A phenylalanine, set in a helix among other nonpolar residues, marked the binding site on this archaeal RelE/StbE family toxin, an mRNA interferase from a type II toxin-antitoxin system. The site also took in a second helix and the strand and loop at the N terminus.

Target sequence: MSYTARLSKSFIKSVKVFPKDVKERIAESVKEILSNPYSGVQLVGGLKGFWKKRIGKYRIVYEIDEDNKLVLFLDVGLRSKIYSRMKR

Starting binder, a 118-residue nanobody: EVQLQESGGGLVQAGGSLRLSCAASGSISDDNYSGWYRQAPGKQREVVAVINSDGRTHYVDSVKGRFTISRDNAKNTVYLQMNSLKPEDTAVYYCNVINFGGGLSQEWGKGTLVTVSS

Co-folded model of the target and the binder:
Amino acid sequence: MSYTARLSKSFIKSVKVFPKDVKERIAESVKEILSNPYSGVQLVGGLKGFWKKRIGKYRIVYEIDEDNKLVLFLDVGLRSKIYSRMKR
Amino acid sequence: EVQLQESGGGLVQAGGSLRLSCAASGSISDDNYSGWYRQAPGKQREVVAVINSDGRTHYVDSVKGRFTISRDNAKNTVYLQMNSLKPEDTAVYYCNVINFGGGLSQEWGKGTLVTVSS
């Protein structure tokens, strides 16, 4: 069973500003999430319904559309900044 | 920057067949997820078929048994064989490639129109 990805405009924009080695770590983490999206941590409160996975000091935030076997990748960035961007 | 070009769309009667091709303008990694999406007038773009880097496929229920996605990495081309076409399959079909090699990237084609008449 496999999930497909949809990378949001925000996610792609965020990825573009990283060094190549960080981009490669993000790509690897995306593939890990696609193999098992439920292995991440579900967010709570005002961000309920979203999921996260840690990459060192960075976080990937995503949604799971189980009906379509689709993972929507929403954003990636520093922990201290990514949740404030999403709560807006 | 890789560009994607779809071909093979057109007008066909219900019950007919079409084969869509999506050719990439440059090299893409063998480590890619490729797929076909479609958008009917007034609707959101929906997934039709995806082929993962390891060759596993996924289809939306409405096309299972009628459509087949395949990929030729040596030619940087993705195919969608569409059989037993129905008027409900009428849409603009888009190719999508997510390239995991050399950093993460995503490309979309410009789309090809498929019209299925009854």

Residues were numbered sequentially along each chain, not by an antibody scheme. All structures and binding outcomes came from computation, and none was measured.

At the start, the binder's CDR3 covered the target's nonpolar patch around Leu7, Phe11 and Ala27. CDR2 met the target's N-terminal segment, and CDR1 reached its Lys31 and Leu34. Each design was made from the best design so far and compared with it.

## Design 1: CDR3 glycines

Gly102Asp + Gly103Gln was predicted to impair binding. The binder's Gly102 had made no steady contact, and Gly103 had only grazed target Lys23 and Glu24. The new complex could not be placed with confidence. The loop may have needed glycine's flexibility, but neither change was isolated.

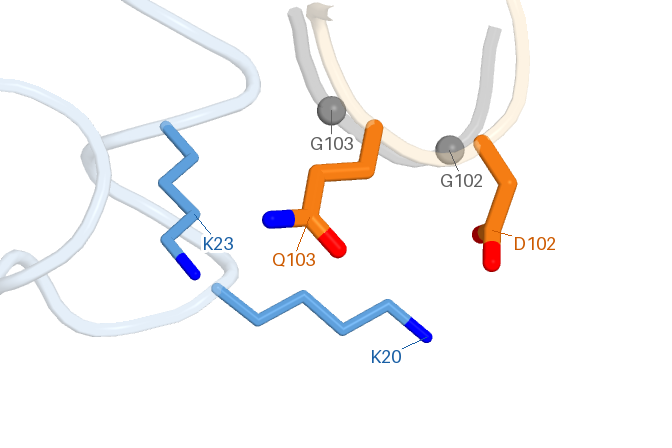
Gly102Asp + Gly103Gln near Lys20 and Lys23, with old side chains in gray, new ones in orange and target residues in blue. In every panel, a dashed line is a polar contact in that particular model; a bond that most other predictions lack is treated as absent in the text.

## Design 2: CDR2 and CDR3

Arg56Trp + Ile98Leu was expected to reduce affinity sharply. The binder's Arg56 had brushed target Ser2, while Ile98 had rested against target Ala5 and Leu7. No reliable binding geometry emerged, so the damage could not be traced to either change.

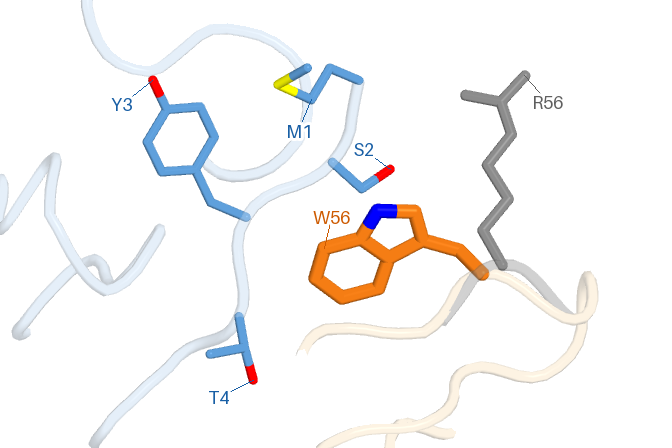
Arg56Trp beside target Met1, Ser2, Tyr3 and Thr4.

## Design 3: CDR1 and CDR2

With Tyr33Asn + Arg56Lys, predicted binding was much stronger. The binder's Tyr33 had leaned on target Leu34, whereas Asn33 lightly touched Thr4, Ala5 and Leu34. Lys56 traded a faint contact with target Ser2 for one with Met1. The binder's Asn52 also gained a hydrogen bond to the backbone of target Tyr3, perhaps because CDR2 could settle closer. The two changes shared the credit, and both were carried forward.

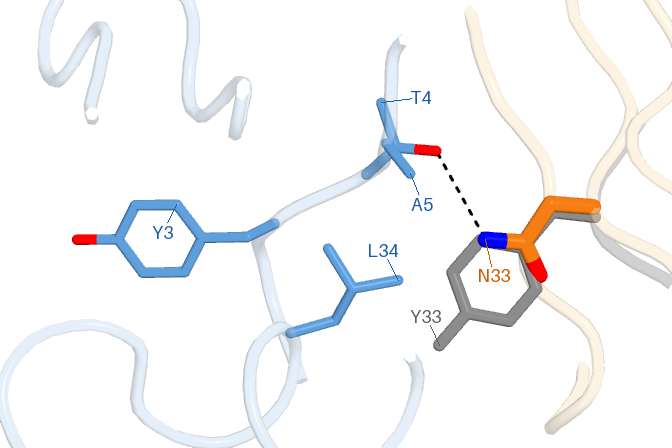
Tyr33Asn with target Tyr3, Thr4, Ala5 and Leu34.

## Design 4: CDR1 position 33

Asn33Phe was expected to hurt binding. The ring restored packing against target Leu34, but the binder's Asn52 lost its bond to the target's Tyr3 backbone. That bond had also been absent with tyrosine here, suggesting that an aromatic ring kept CDR2 from seating on the target.

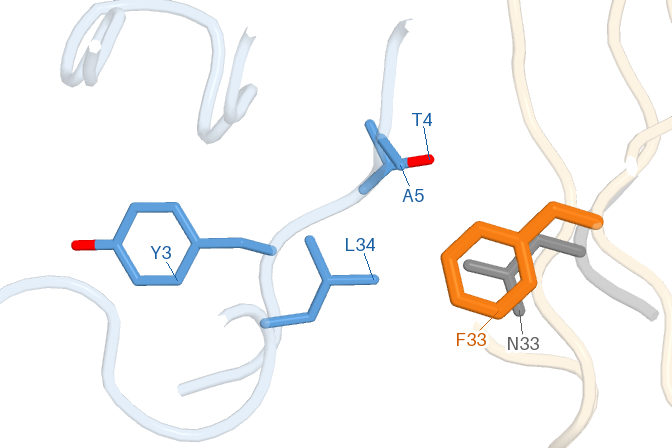
Asn33Phe among target Tyr3, Thr4, Ala5 and Leu34.

## Design 5: CDR2 positions 52 and 56

Asn52Leu + Lys56Arg was inferior by the computed score. The binder's Asn52 had hydrogen-bonded to target Thr4 and the Tyr3 backbone, which leucine's side chain could not do. Leu52 only skimmed Ser2 and Tyr3, and Arg56 brushed Ser2 again. The lost bonds were a plausible cause, though the changes came together.

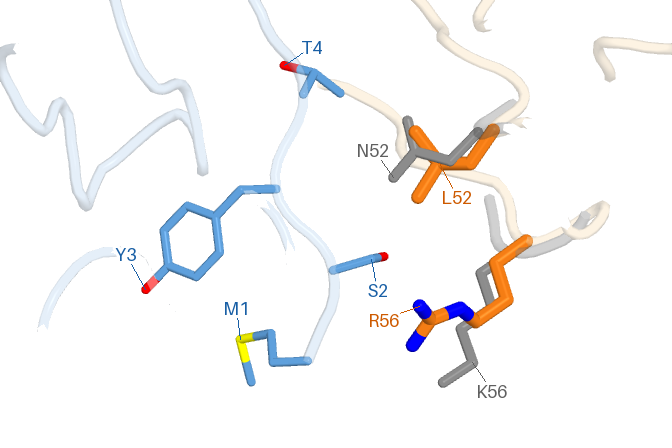
Asn52Leu + Lys56Arg beside target Met1, Ser2, Tyr3 and Thr4.

## Design 6: CDR2 position 52

Asn52Asp was predicted to weaken binding. Despite its similar shape, aspartate lost both bonds to target Tyr3 and Thr4 and kept only a slight contact with Ser2. A new bond from the binder's Tyr37 to the target's Ala5 backbone did not compensate. The site probably needed the hydrogen-bond donor of an amide, or disfavored a charge.

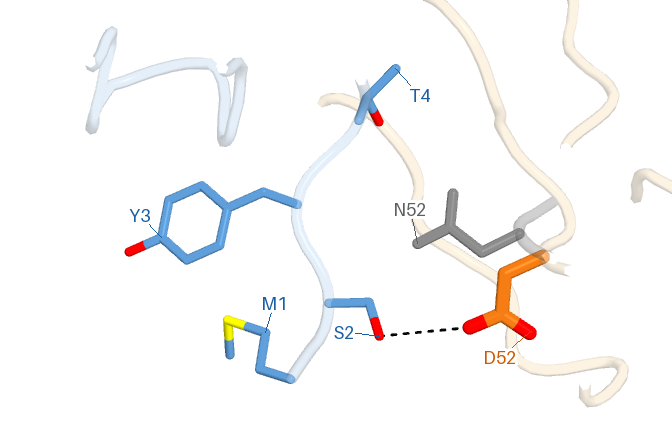
Asn52Asp next to target Met1 through Thr4.

## Design 7: CDR3 position 106

Gln106Trp was expected to reduce affinity greatly. The binder's glutamine had both lain against target Leu7 and hydrogen-bonded to its backbone. Tryptophan spread over Leu7, Ile12 and Val15 but gave up the bond. Satisfying the strand's backbone apparently mattered more than covering extra nonpolar surface.

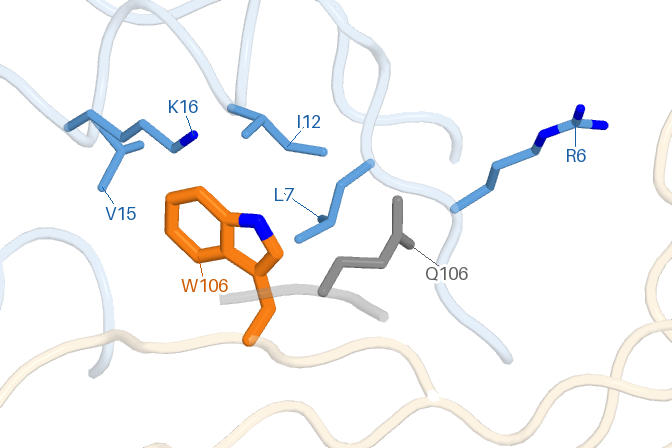
Gln106Trp with target residues including Leu7, Ile12 and Val15.

## Design 8: CDR3 position 103

Predicted binding was weaker with Gly103Trp. Glycine had just reached target Val15 and Lys23, while tryptophan lay against Lys20 and Lys23. The neighboring binder residue, Leu104, lost its contact with Val15. As in design 1, replacing glycine may have disturbed the loop's shape.

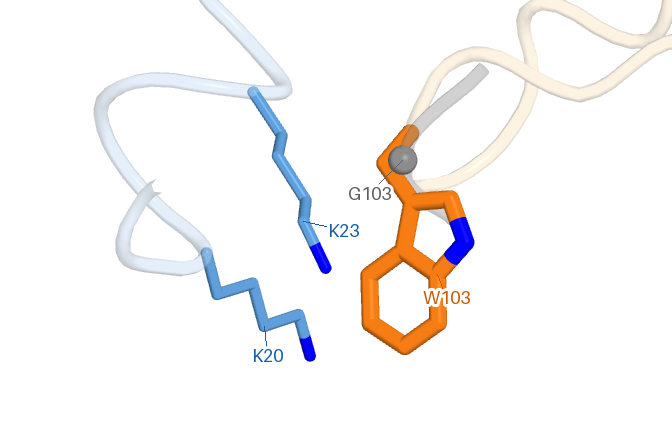
Gly103Trp near target Lys20 and Lys23.

## Design 9: CDR1 position 32

Asn32Tyr was expected to enhance affinity. Neither residue made steady contact with the target, so the contacts did not explain the gain, although an effect on CDR1 conformation was possible. Tyr32 joined Asn33 and Lys56 in the best design so far.

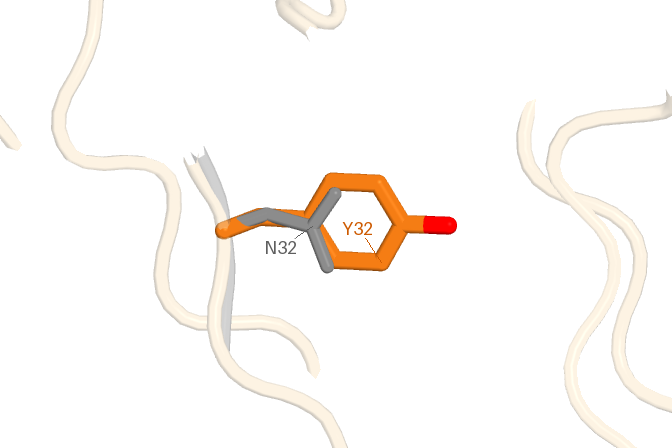
Asn32Tyr, with no target residue close enough to be drawn.

## Design 10: CDR2 and CDR3

Ser53Gly + Phe100Tyr was predicted to impair binding severely. Gly53 lost serine's light touch on target Lys31. The binder's Phe100 had covered target Val30 and Lys31, but Tyr100 kept only Lys31. The binder's His58 gained a bond to the target's Asn68 backbone, while Asn52 lost its bond to Tyr3. A hydroxyl may have suited the nonpolar patch poorly, but Phe100Tyr was not tested alone.

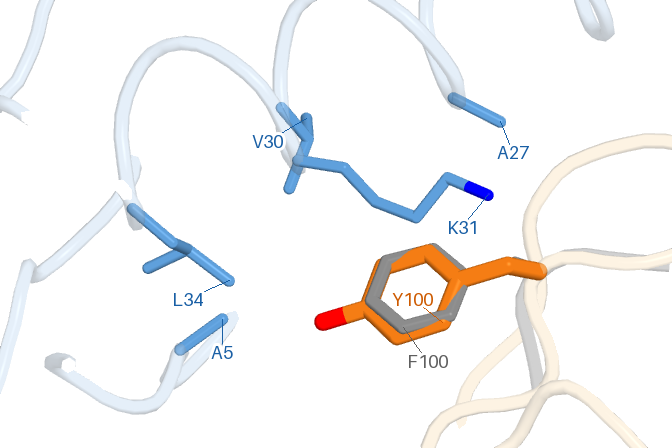
Phe100Tyr with target residues including Ala27, Val30, Lys31 and Leu34.

## Design 11: CDR1 position 31

Asp31Gly was inferior by the predicted score. The binder's aspartate had formed a salt bridge with target Lys31 while sitting near the like charge of Glu28. Glycine removed both interactions, so the attraction seemed to have outweighed the repulsion.

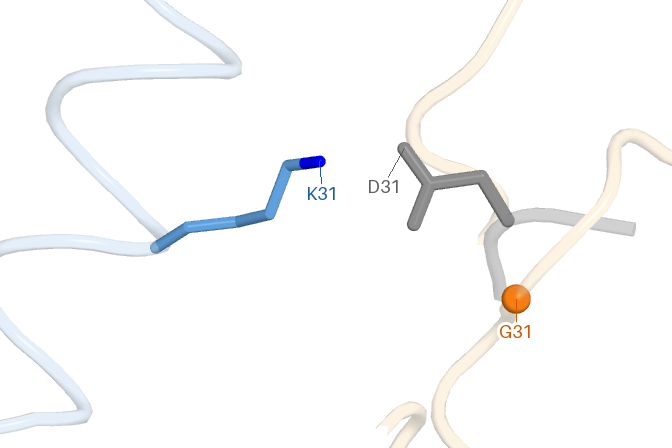
Asp31Gly opposite target Lys31.

## Design 12: CDR2 position 53

Ser53Asp was expected to hurt binding. It turned a faint contact with target Lys31 into a salt bridge, and the binder's His58 and Phe100 gained contacts with target Asn68 and Leu34, respectively. The binder's Asp31 also no longer sat close to target Glu28. These apparently favorable shifts did not account for the result.

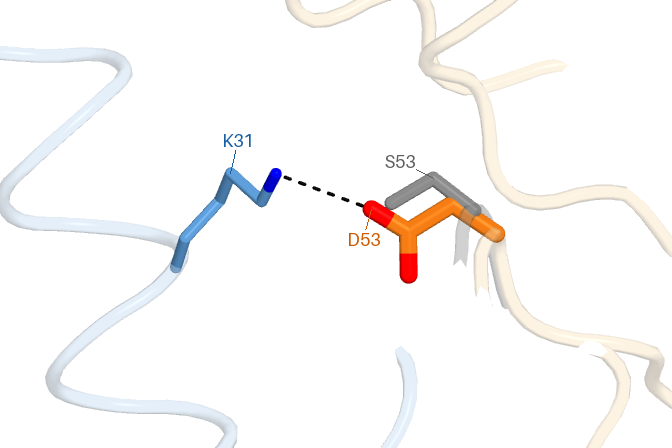
Ser53Asp beside target Lys31.

## Design 13: CDR2 position 53

Ser53Ala gave weaker predicted binding. Alanine made no steady target contact. The binder's Gln106 gained target Ile12 and its Asp31 was no longer near Glu28, but its Trp108 lost target Arg6. Since glycine, aspartate and alanine had all appeared in poorer designs, serine's small, neutral hydroxyl may have helped shape CDR2.

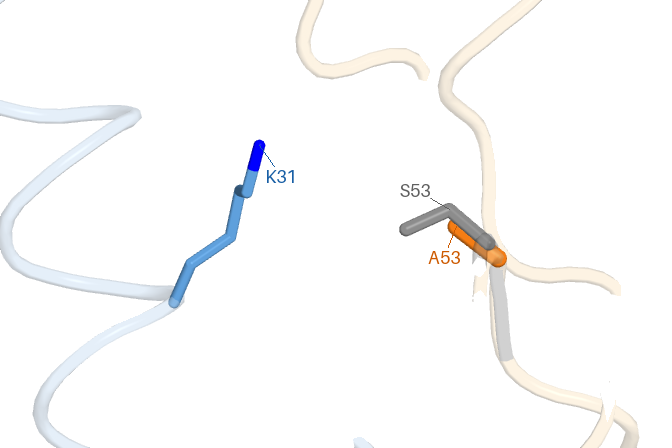
Ser53Ala near target Lys31.

## Design 14: CDR1 position 30

Asp30Ser was predicted to improve binding. Neither side chain steadily touched the target, so the effect was presumably indirect. In the binder's framework, Tyr37 came to rest against target Arg6, and the Arg45 backbone hydrogen-bonded to that residue. The binder's Asn52 added packing with target Thr4, while His58 lost target Lys69 and Trp108 lost Arg6. Ser30 was kept in the best design so far.

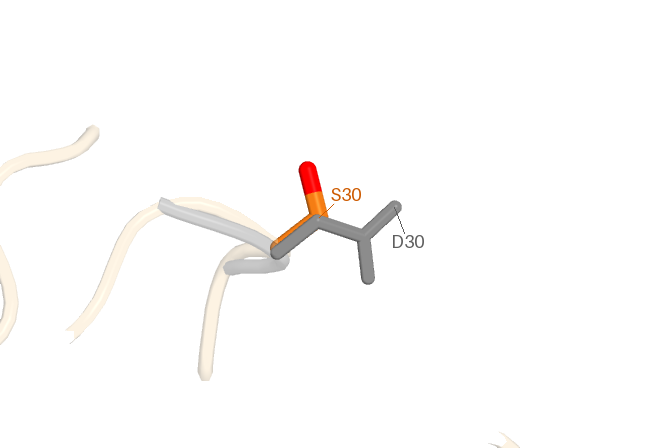
Asp30Ser, with no target residue within drawing range.

## Design 15: CDR3 position 99

Asn99Leu was expected to reduce affinity. This position had no steady target contact before or after, yet the interface shifted. The binder lost the Arg45 bond to target Arg6, and packing of Asp54 with target Met1 and His58 with Tyr3. Its Asn52 gained a bond to the Met1 backbone and His58 regained Lys69. Asparagine may have supported the binder's overall fit.

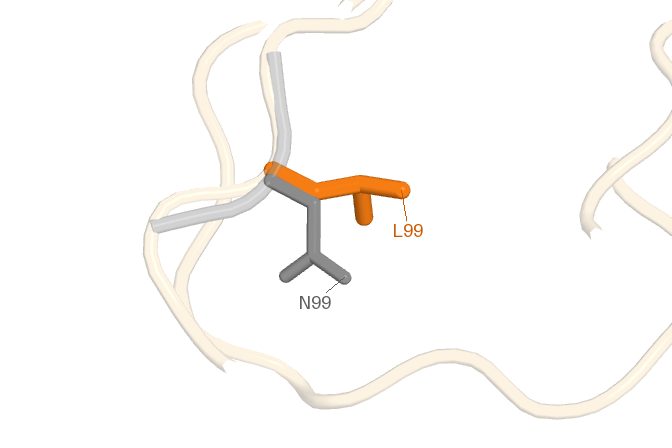
Asn99Leu, with no target residue near enough to show.

## Design 16: CDR1 position 34

Ser34Met left predicted binding essentially unchanged. Neither residue engaged the target steadily, which fitted a position away from the contact surface. Serine was retained.

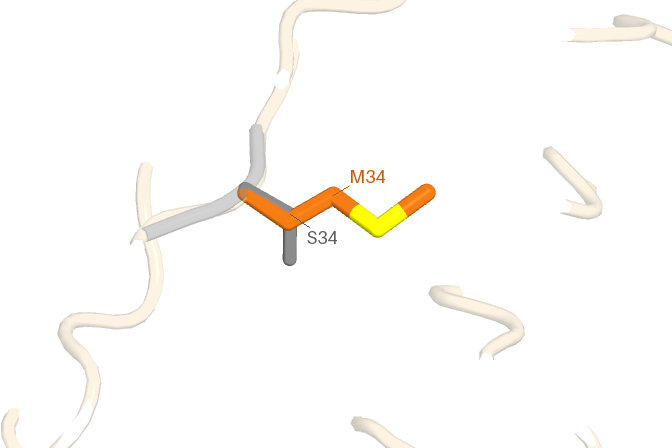
Ser34Met, with no target residue close enough to appear.

## Design 17: CDR2 position 58

With His58Asn, predicted binding was far weaker. The binder's histidine had lain along target Ser2, Tyr3 and Thr4. Asparagine instead bonded to the Ser2 backbone and touched Lys69. The binder's Asn52 lost its Thr4 bond and Met1 contact, and Arg45 lost its bond to target Arg6. The flat ring had probably held the target's N-terminal segment in place for its neighbors.

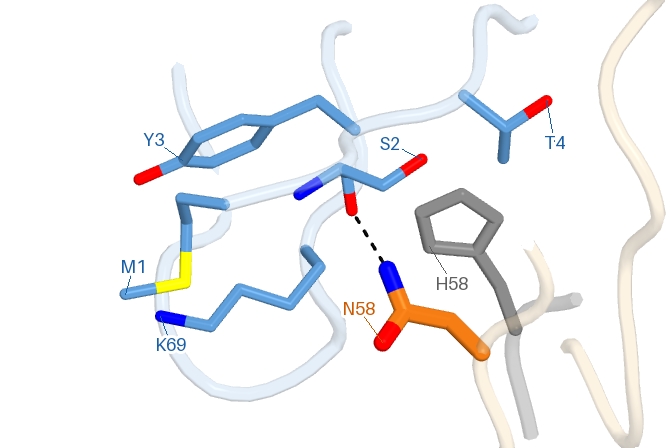
His58Asn with target Met1 through Thr4 and Lys69.

## Design 18: CDR2 position 52

Asn52Tyr was predicted to impair binding greatly. Tyrosine covered target Met1, Ser2 and Tyr3 and bonded to the backbone of the latter two, but lost asparagine's hold on Thr4. The binder's Asp54 also let go of target Met1, and Arg45 lost its bond to Arg6. Every replacement at position 52 had lost the Thr4 hydrogen bond, suggesting that both the size and the chemistry of asparagine mattered.

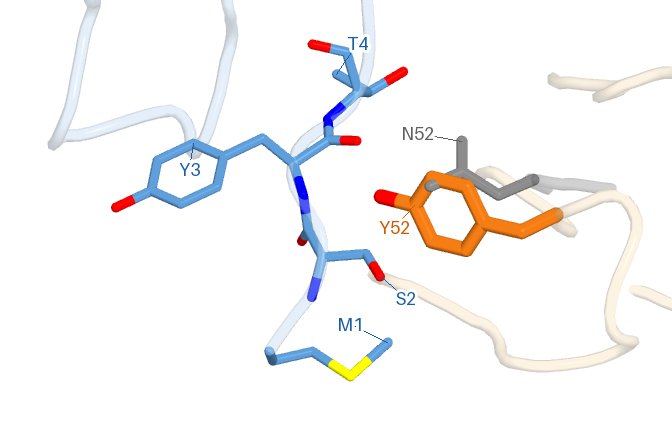
Asn52Tyr alongside target Met1, Ser2, Tyr3 and Thr4.

## Design 19: CDR3 position 104

Leu104Phe was about level by the computed score. Phenylalanine kept leucine's contacts with target Leu7, Phe11, Val15 and Ala27 and added Lys23, Ile26 and Val30. The binder's Phe100 also gained Ala27. The patch evidently had room for a larger side chain without rewarding it, and leucine stayed.

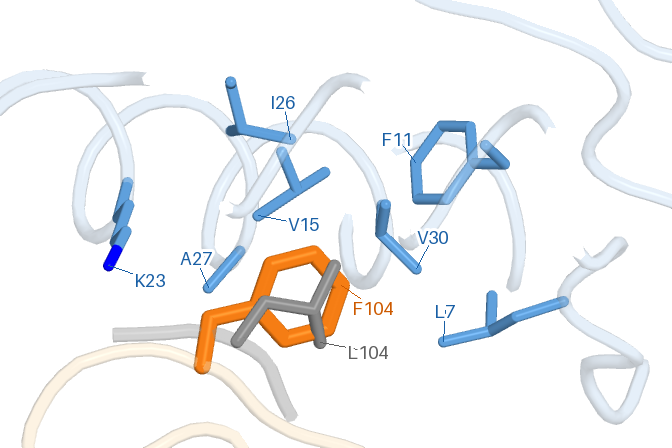
Leu104Phe among target residues including Leu7, Phe11, Val15, Ile26 and Ala27.

## The best design and what the target favored

Design 14 was the best overall, carrying Asp30Ser + Asn32Tyr + Tyr33Asn + Arg56Lys. Its predicted binding was much stronger than that of the starting binder, and its interface was modelled with confidence.

Final sequence: EVQLQESGGGLVQAGGSLRLSCAASGSISSDYNSGWYRQAPGKQREVVAVINSDGKTHYVDSVKGRFTISRDNAKNTVYLQMNSLKPEDTAVYYCNVINFGGGLSQEWGKGTLVTVSS

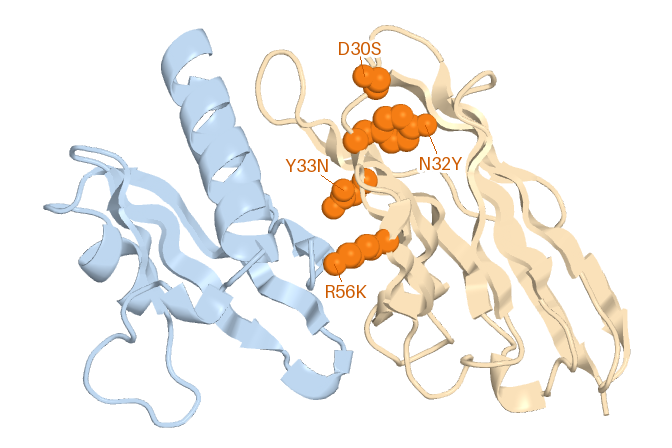
The whole final complex, with the target in pale blue, the binder in pale orange and side chains that differ from the start as orange spheres.

The predictions favored precise polar contacts along the target's N-terminal segment. On the binder, that meant asparagine at 52 for target Tyr3 and Thr4, histidine at 58 alongside them, and glutamine at 106 for the Leu7 backbone. They also favored an acid at binder position 31 to pair with target Lys31.

The target's nonpolar patch was covered by the binder's Ile98, Phe100 and either leucine or phenylalanine at 104, although the first two were never changed alone. Around these contacts, the predictions favored binder Ser30, Tyr32, Asn33, Ser53, Asn99 and Gly103.

They argued against aromatic rings at binder positions 33, 52, 103 and 106, and against an acid at 52 or 53. Extra packing or a new salt bridge did not by itself improve predicted binding, and trading away the hydrogen bonds to the target's N-terminal strand consistently went with poorer designs.